A minibinder for the 3'-phosphoesterase domain of DNA ligase D

Our starting design is a helical minibinder of 81 residues that lays two helices and a loop against the strands and loops of its target, a DNA ligase D 3'-phosphoesterase domain-containing protein from the Terrabacteria group. All the structures and binding effects we discuss come from computer prediction, and none from a laboratory experiment.

The target sequence is: MAQRFVVQVHDATRLHFDVRIESGGVLRSWAVPKGPSMDPGVRRLAVQVDDHDLAAGEFEGVHQGRRRGTGAVIIWDEGTADVVRDEPDRLSIVLDGHKLAGRFELVRTGGTQWILVKGADDHARRGSDVAHDQPASVRSGRTWQEVAALEQPTR

The starting binder is: METIEEVFRRLARRGRLRGFTDEELRELYRRAAFFTRDFIERILRRNRGGSSFDIILDLADDYDDDELILLYALIEDERRR

This is the structural model for those sequences.
């Protein structure tokens, strides 16, 4: 059955992407410094973090209480994930989002370290850098900088 | 005195560099010859208190994707020592 995916950009200590896949009633989550790629020749470092409540994937705004960064979060992409293979060291999914489409592989390389790779299918875009080239939220059309400026916390 | 190639092969045997072919590892060894233990120790000293992920985020603009994967593995390996 199709599950939800969401990719958030979060300006916490440093800016990064969070890739979240709904599985078993939670959002399995990886922090991906450079964000997902549609280029199958690119191997992104992905560091698995704690599972999140499903509601966390709906957040766009500014987290309060951050010591570094603005705390801004945008929903950079979202859609459905069809989980094709789910093993301790491998998650194979087919994404249908606004920016990401087709097969992706998350391959565990040890501990919490994984690699996120686009599958070589008809959706692949060799030489592309969608994380850099399409920076805005698919919900609001705002970048994380715009969210930070418009939704600044009281201090 | 462990050579950089020996370090990479040790990490590969531990599963830290799965997803690379032998050819890709050879190219990575050549490009990353200066990722010595002394280099990794200096990174850790400059970033006391930071997580391995936070350190990688600070380096992300300076290194390509494969180098970041290697650096994360090397940093994690050094922290276990």
């Amino acid at each position: 059955m199709a599950q939800r995916f969401v990719v958030q950009v979060h300006d916490a200590t440093r800016l990064h992407f969070d890739v979240r896949i709904e599985s078993g009633g939670v959002l399995r989550s990886w922090a991906v410094p450079k964000g997902p790629s549609m280029d199958p020749g690119v191997r992104r470092l992905a560091v698995q973090v704690d599972d999140h409540d499903l509601a966390a994937g709906e957040f766009e705004g500014v987290h309060q209480g951050r010591r570094r960064g603005t705390g801004a979060v945008i929903i950079w992409d979202e859609g459905t994930a069809d989980v094709v293979r789910d093993e301790p060291d491998r998650l194979s999914i087919v994404l249908d989002g606004h920016k990401l489409a087709g097969r992706f592989e998350l391959v565990r390389t040890g501990g919490t370290q994984w690699i996120l790779v686009k599958g070589a299918d008809d959706h692949a875009r060799r030489g592309s850098d969608v994380a850099h080239d399409q920076p805005a939220s698919v919900r609001s059309g705002r970048t994380w900088q715009e969210v930070a400026a418009l939704e600044q916390p009281t201090r | 005195m462990e050579t950089i190639e020996e370090v990479f092969r040790r990490l590969a045997r531990r599963g830290r560099l799965r997803g690379f072919t032998d050819e890709e590892l050879r190219e990575l060894y050549r490009r990353a010859a200066f990722f010595t233990r002394d280099f990794i120790e200096r990174i850790l000293r400059r970033n006391r208190g930071g997580s391995s992920f936070d350190i990688i985020l600070d380096l992300a603009d300076d290194y390509d994707d494969d180098e970041l994967i290697l650096l994360y593995a090397l940093i994690e390996d050094e922290r276990r020592r």

From the binder's fourth helix, F53, I56 and L57 cover a largely nonpolar patch formed by target H16, A31, P33, L45 and V47. From the fifth, I69 and Y72 extend that coverage toward target I115 and Q113. Around the edge, acidic binder residues meet basic target residues: D58 pairs with R14, D65 with K34 and R44, and both E24 and D66 with R43. A script chooses the mutations, and each step is built on and compared with the best design so far.

We begin with F53L, which is predicted to bind better. The phenylalanine, in the fourth helix, touches target H16, A31, P33 and V47, while the leucine touches only A31 and V47. Elsewhere, binder Y72 gains a hydrogen bond to target T112, and binder D65 comes to rest against target R43. Perhaps the smaller side chain lets the binder settle more comfortably. We carry L53 forward.

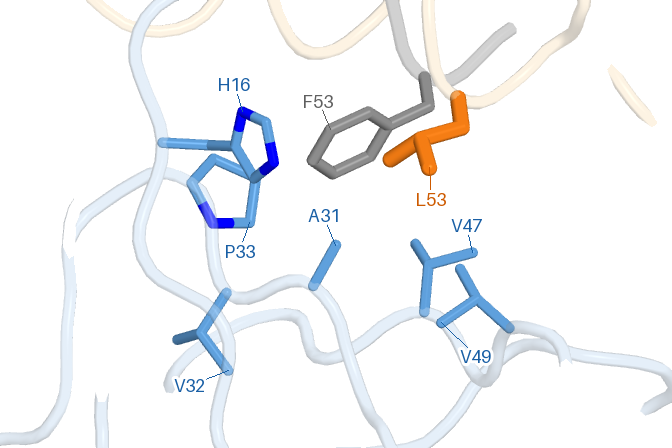
F53L near target H16, A31, P33 and V47, with the old side chain in gray, the new one in orange and target residues in blue. In every panel, a dashed line is a polar contact in that particular model; only those that persist from model to model count as bonds in the text.

Next is Y72V, in the fifth helix, and this design is predicted to bind much worse. Tyrosine lies across target L45, V47 and Q113 and hydrogen bonds to T112. Valine keeps L45 and Q113 but loses the other two. The whole binder shifts, its loop making new contacts while F20, L68 and I69 each lose one. Valine is probably too short to span this surface, and we keep the tyrosine.

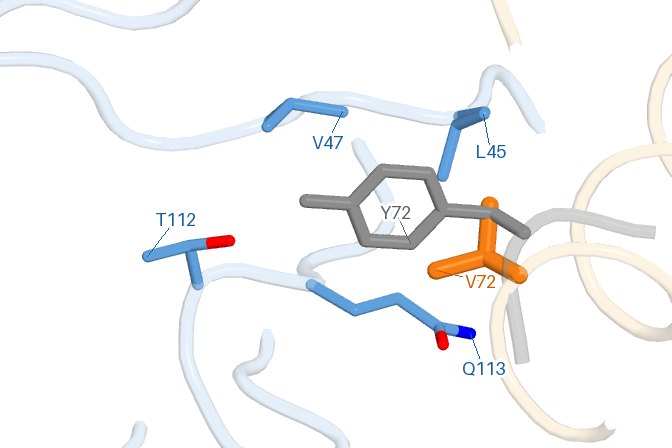
Y72V with target L45, V47, T112 and Q113.

Y63D, in the loop between the fourth and fifth helices, is also predicted to bind much worse. The tyrosine residue uses its backbone to hydrogen bond with target K34. With aspartate, the binder cannot be placed on the target with any confidence, so we have no new contacts to interpret. Aspartate has the same backbone atoms, which suggests the side chain matters in some other way.

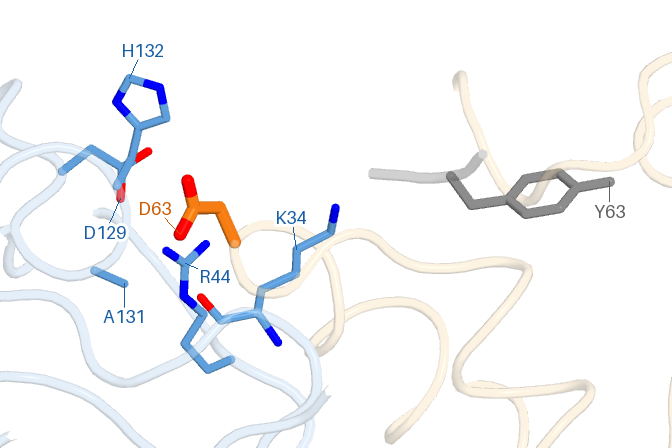
Y63D laid onto the earlier design's pose, with target K34, R44, D129, A131 and H132.

With Y72L, the binder is predicted to bind worse. Of the tyrosine's target partners, leucine retains only Q113. Binder I56 also comes away from target L45, and binder L68 from target K34. Leucine is longer than valine, but it offers neither a flat ring nor a hydroxyl, so being hydrophobic seems insufficient here.

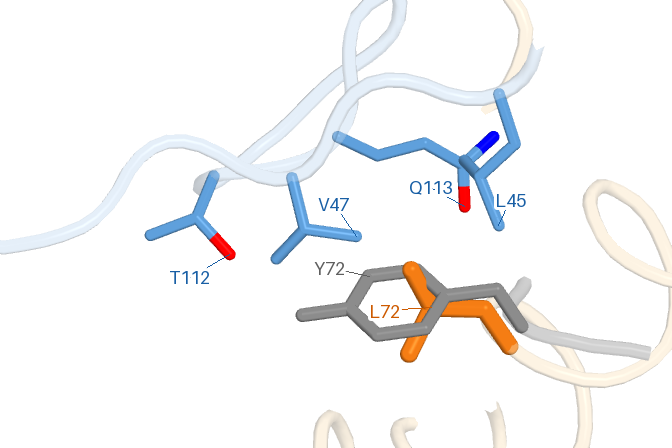
Y72L beside target L45, V47, T112 and Q113.

The following step, Y63N, gives a design predicted to bind worse. The backbone hydrogen bond to target K34 survives, so the contacts do not explain the loss. Since both a neutral and a charged small polar residue fall short, the tyrosine ring may help hold the binder's own loop in shape. Y63 stays.

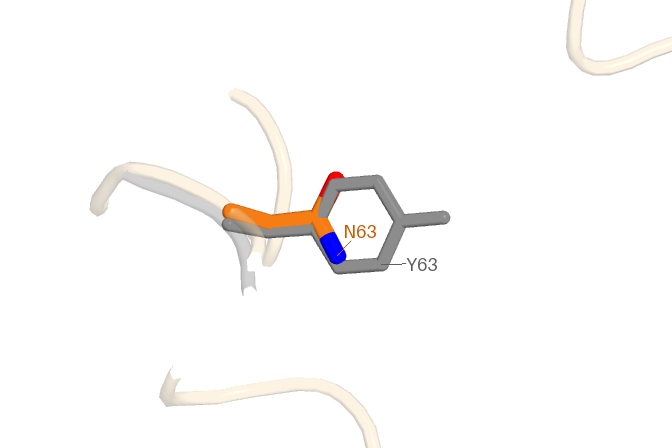
Y63N, with no target residue close enough to be drawn.

R16E, in an earlier binder loop, is predicted to bind worse. Arginine only grazes target T109, G110 and G111, whereas glutamate sits against G110. That firmer contact brings no benefit. Reversing the charge might disturb the loop or its surroundings, but the contacts offer no clear cause.

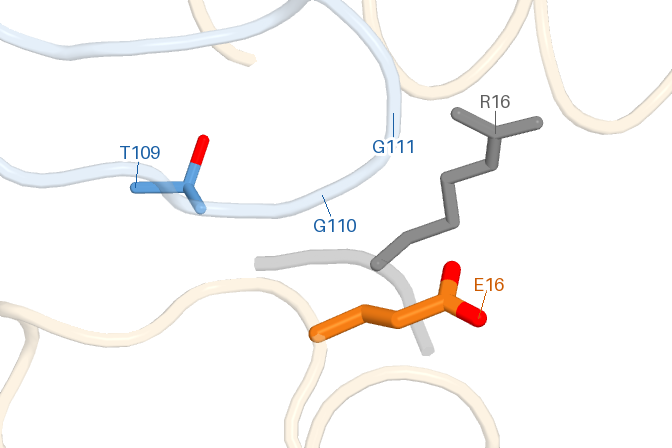
R16E next to target T109, G110 and G111.

Now L17Q, E24D, D65W and Y72F come together, and the result is predicted to bind much worse. In the binder loop, Q17 loses the backbone hydrogen bond that leucine makes with target T109. In the second helix, D24 preserves the salt bridge to target R43. Binder W65 touches only R43, giving up the aspartate's contact with K34 and its salt bridge to R44, and the neighbouring binder D66 loses its bridge too. Binder F72 keeps target V47 and Q113 but loses L45 and T112. Weaker charge pairing is a plausible contributor, though we cannot blame any one mutation.

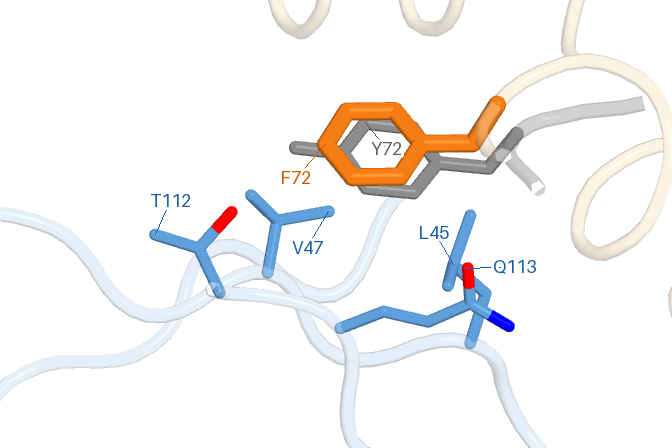
Y72F, one of this step's mutations, with target L45, V47, T112 and Q113.

For L53W, the prediction is much worse binding. Tryptophan adds target H16 and P33 to the leucine's partners, restoring the set that phenylalanine touches, while binder D65 loses its contact with target R43. So leucine does best here, phenylalanine next and tryptophan worst. That order suggests a space of limited size, where a large ring touches more residues but props the rest of the binder out of position.

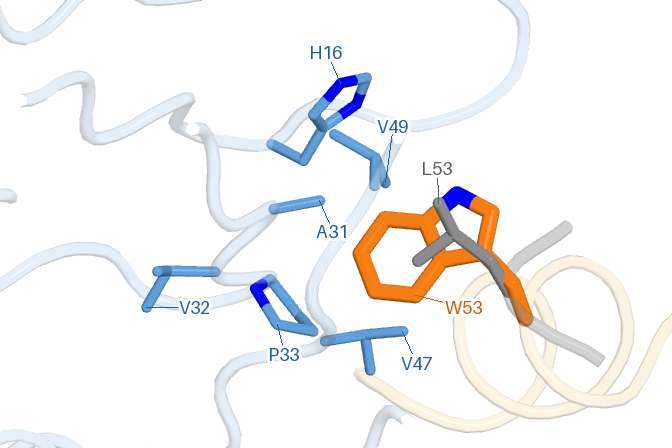
L53W among target H16, A31, P33 and V47.

A73Q, in the fifth helix, is predicted to bind worse. Alanine just brushes target Q113, and glutamine adds only a glancing approach to T109. Meanwhile binder F20 loses target I115, and binder D65 its contact with target R43. The longer polar side chain finds no firm partner and may nudge its neighbours aside.

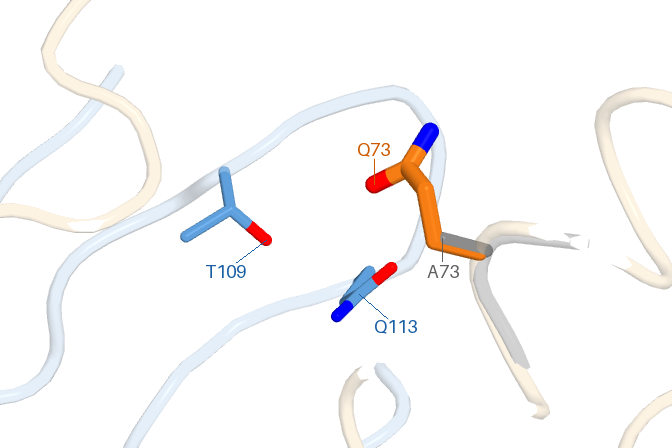
A73Q near target T109 and Q113.

The combination of I56V, D64E, D65S and Y72F is predicted to bind about as well as the best design so far. Binder V56 still meets target L45, and E64, like the aspartate before it, only skims target K34. Binder S65 trades the salt bridge for hydrogen bonds to target R44 and the backbone of R43. Binder F72 keeps target L45, V47 and Q113 but has no hydroxyl for T112, and binder R16 picks up contacts with target G110 and Q113. In this company, then, the salt bridge and the hydroxyl can both go, although gains may be masking losses. None of these mutations is kept.

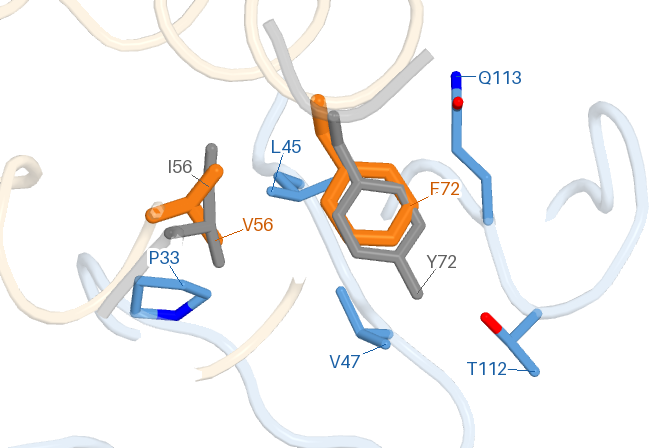
Y72F and I56V with target P33, L45, V47, T112 and Q113.

Changing L57Q, A60D, D66E and A73H at once yields a design predicted to bind much worse. Beforehand, binder L57 rests on target R14, H16 and P33, the backbone of A60 bonds to target K34, D66 pairs with target R43, and A73 lies at the edge of target Q113. Afterwards, no reliable placement emerges. Putting polar and charged groups on the nonpolar face of the fourth helix could well be costly, but these mutations are not separated.

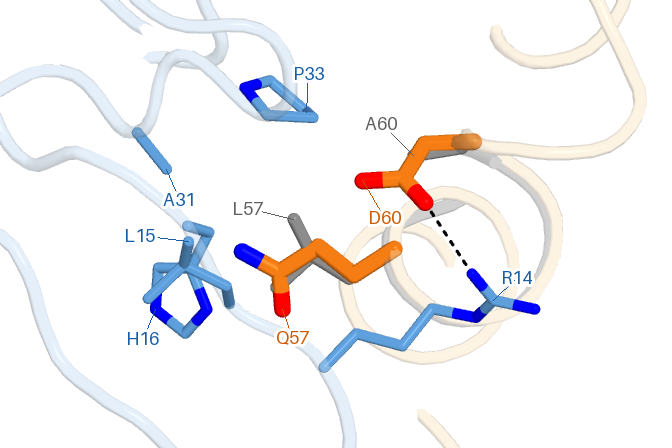
L57Q and A60D with target R14, L15, H16, A31 and P33.

Y72I is predicted to bind worse. Like leucine, isoleucine holds on to target Q113 alone, letting go of L45, V47 and T112. New hydrogen bonds from binder R16, R18 and D65 do not make up the difference. Valine, leucine and isoleucine all lose V47 and all fall short, while phenylalanine keeps it and is tolerated in one combination. The reach of an aromatic ring is the likeliest explanation.

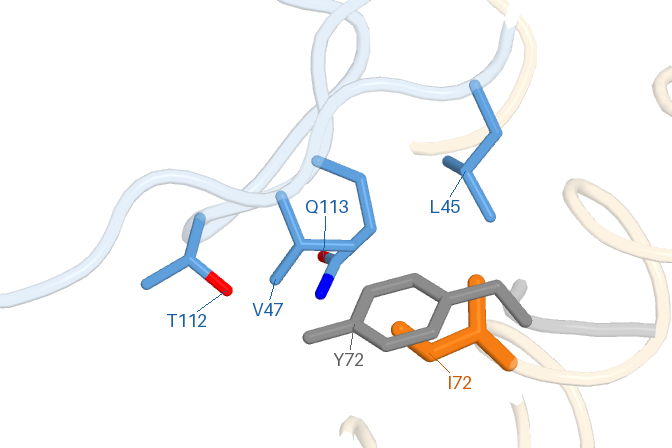
Y72I alongside target L45, V47, T112 and Q113.

G19L, in the binder loop that also holds R16, is predicted to bind better. Glycine has no side chain and makes no lasting contact. Leucine settles onto target V107 and I115, and its backbone hydrogen bonds to target R43. Binder R16 also engages target G110 and Q113, while binder F20 gives up I115 and binder I69 its hydrogen bond to Q113. The gain probably comes from covering a nonpolar patch on the target's strands, and replacing a flexible glycine may steady the loop as well. L19 joins L53 in the best design so far.

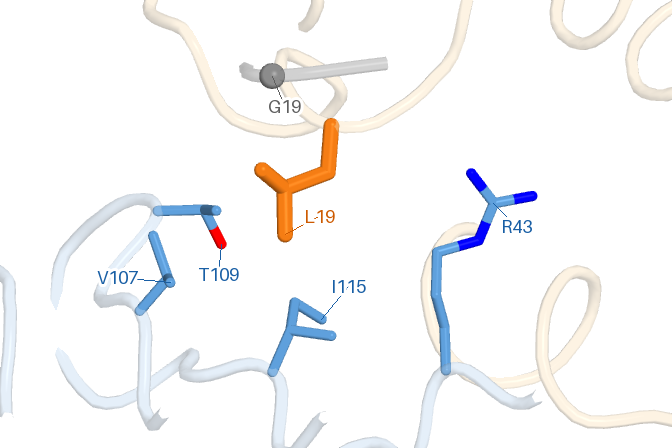
G19L with target R43, V107, T109 and I115, the old binder laid onto the new pose.

R31K, in the second helix, leaves predicted binding essentially unchanged. Neither side chain has a persistent target contact, and both are positive. Binder R16 loses its contacts with target G110 and Q113, while binder R10 and L17 find target T109 and R90, so these outlying contacts appear fairly interchangeable. We keep the arginine.

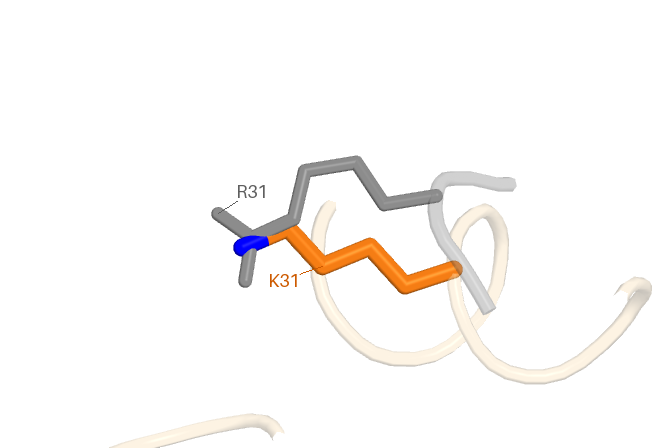
R31K, with no target residue near enough to be drawn.

With I56L, D64V, Y72F and E76Y together, the design is predicted to bind much worse. Binder I56 and Y72 both start out against target L45, while D64 and E76 are only marginally in touch with target K34 and T112. The mutant has no trustworthy position on the target. It alters two central side chains and removes two negative charges, and we cannot tell which matters. Y72F has now appeared in both tolerated and damaging combinations, so its own effect remains open.

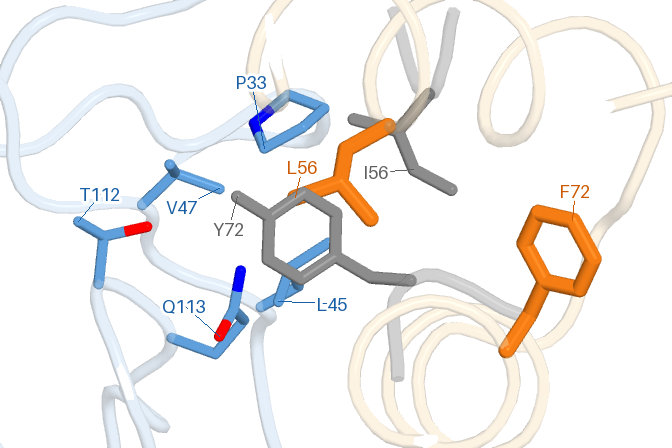
I56L and Y72F with target P33, L45, V47, T112 and Q113.

G50R, in the loop before the fourth helix, is predicted to bind about the same. Glycine makes no stable contact, and arginine only just reaches target T13. Binder L68 moves from target K34 to P33 and L45, with no net benefit. This position seems too peripheral for the change to matter by itself, and it is not adopted.

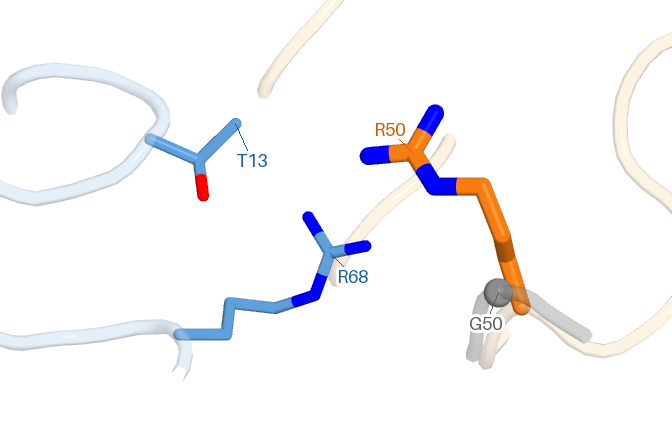
G50R near target T13 and R68.

The set L17F, G50R, S52L and E76D is predicted to bind better. At binder positions 17 and 52, neither the old nor the new residue holds a target contact. Binder R50 again grazes target T13, and D76 loses the glutamate's faint contact with target T112. The contacts therefore do not account for the gain. The effect could lie within the binder, since leucine favors a helix more than serine does, but that is conjecture. G50R alone makes no difference, and the others are never tested alone. We carry all four forward.

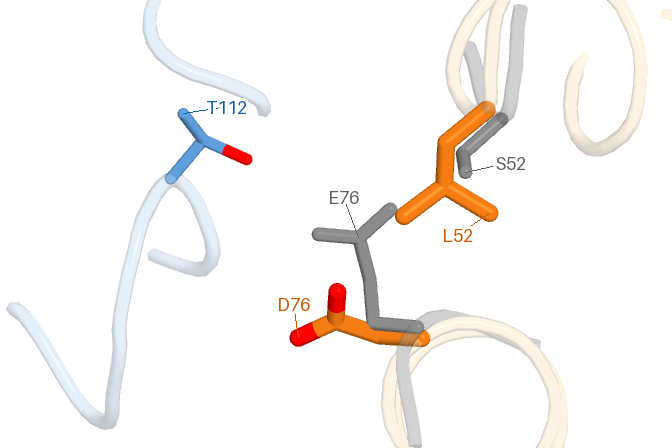
E76D and S52L, with target T112.

L19F, D64K, D65Q and D66N together are predicted to bind worse. Binder F19 keeps target V107 and I115 and adds contact with R43, while K64 remains at the fringe of target K34. Binder Q65 still lies against target K34 and R44 but forms no salt bridge, and N66 loses the bridge to target R43. Binder I56 also slips off target L45. Removing three negative charges and adding a positive one opposite a basic surface is a likely cause, though the phenylalanine may contribute.

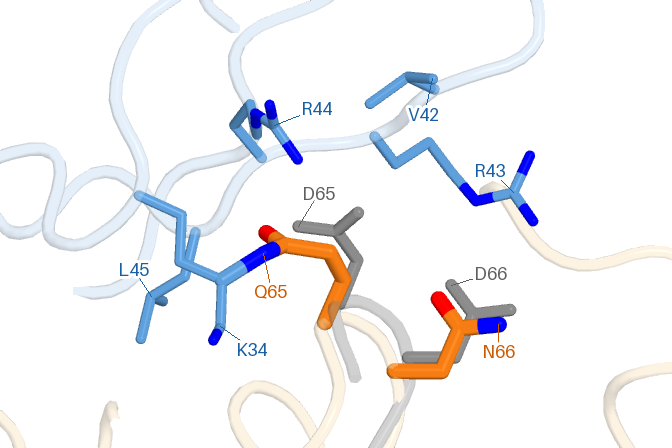
D65Q and D66N with target K34, V42, R43, R44 and L45.

A33I, in the second helix, makes no appreciable difference to predicted binding. Neither alanine nor isoleucine stays in contact with the target, so the extra bulk presumably has nothing to offer the interface. The alanine remains.

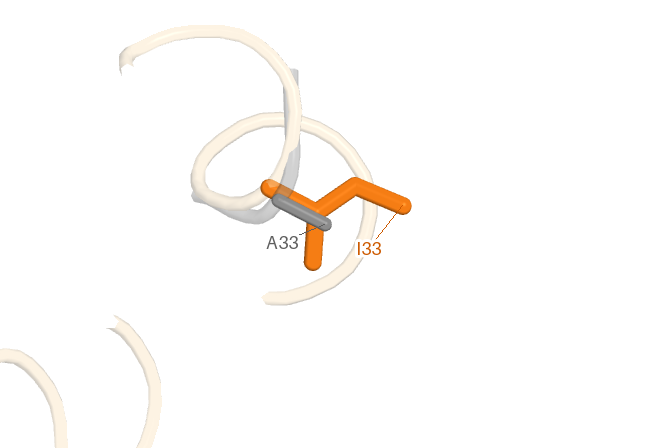
A33I, with no target residue within drawing distance.

That makes the best design overall the one carrying L17F, G19L, G50R, S52L, F53L and E76D. It is predicted to bind much better than the starting design, and its interface is modelled with confidence.

Its sequence is: METIEEVFRRLARRGRFRLFTDEELRELYRRAAFFTRDFIERILRRNRGRSLLDIILDLADDYDDDELILLYALIDDERRR

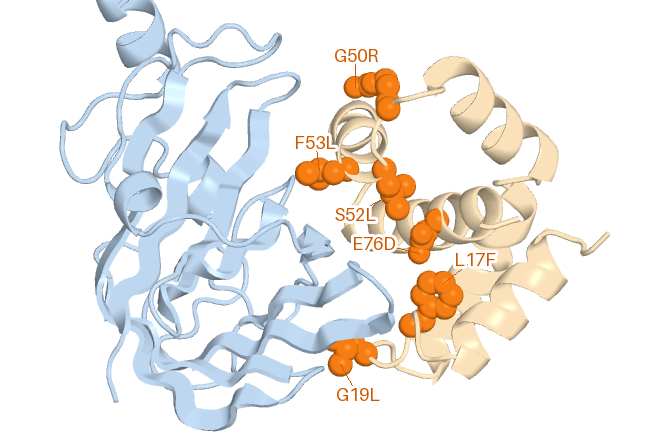
The whole final complex, with the target in pale blue, the binder in pale orange and the side chains that differ from the start as orange spheres.

So what does this target want? The predictions favor a well-fitted nonpolar centre. Binder position 53 does best with leucine against target A31 and V47, and position 19 gains from leucine over target V107 and I115. Position 72 favors an aromatic ring spanning target L45, V47 and Q113, with tyrosine also bonding to T112. Binder I56, L57, L68 and I69 complete this surface around target P33 and L45, although none is tested alone.

At the edge, the predictions favor acidic residues facing the target's arginines: binder E24 and D66 at R43, D65 at R44, and D61 at R14. That evidence comes from contacts and combined mutations, and one combination tolerates serine at 65. They also favor keeping binder Y63, R16 and the small A73. They argue against large rings at 53, aliphatic residues at 72, small polar residues at 63 and, less certainly, polar groups at 57 and 60 or stripping the negative charge from 64 to 66.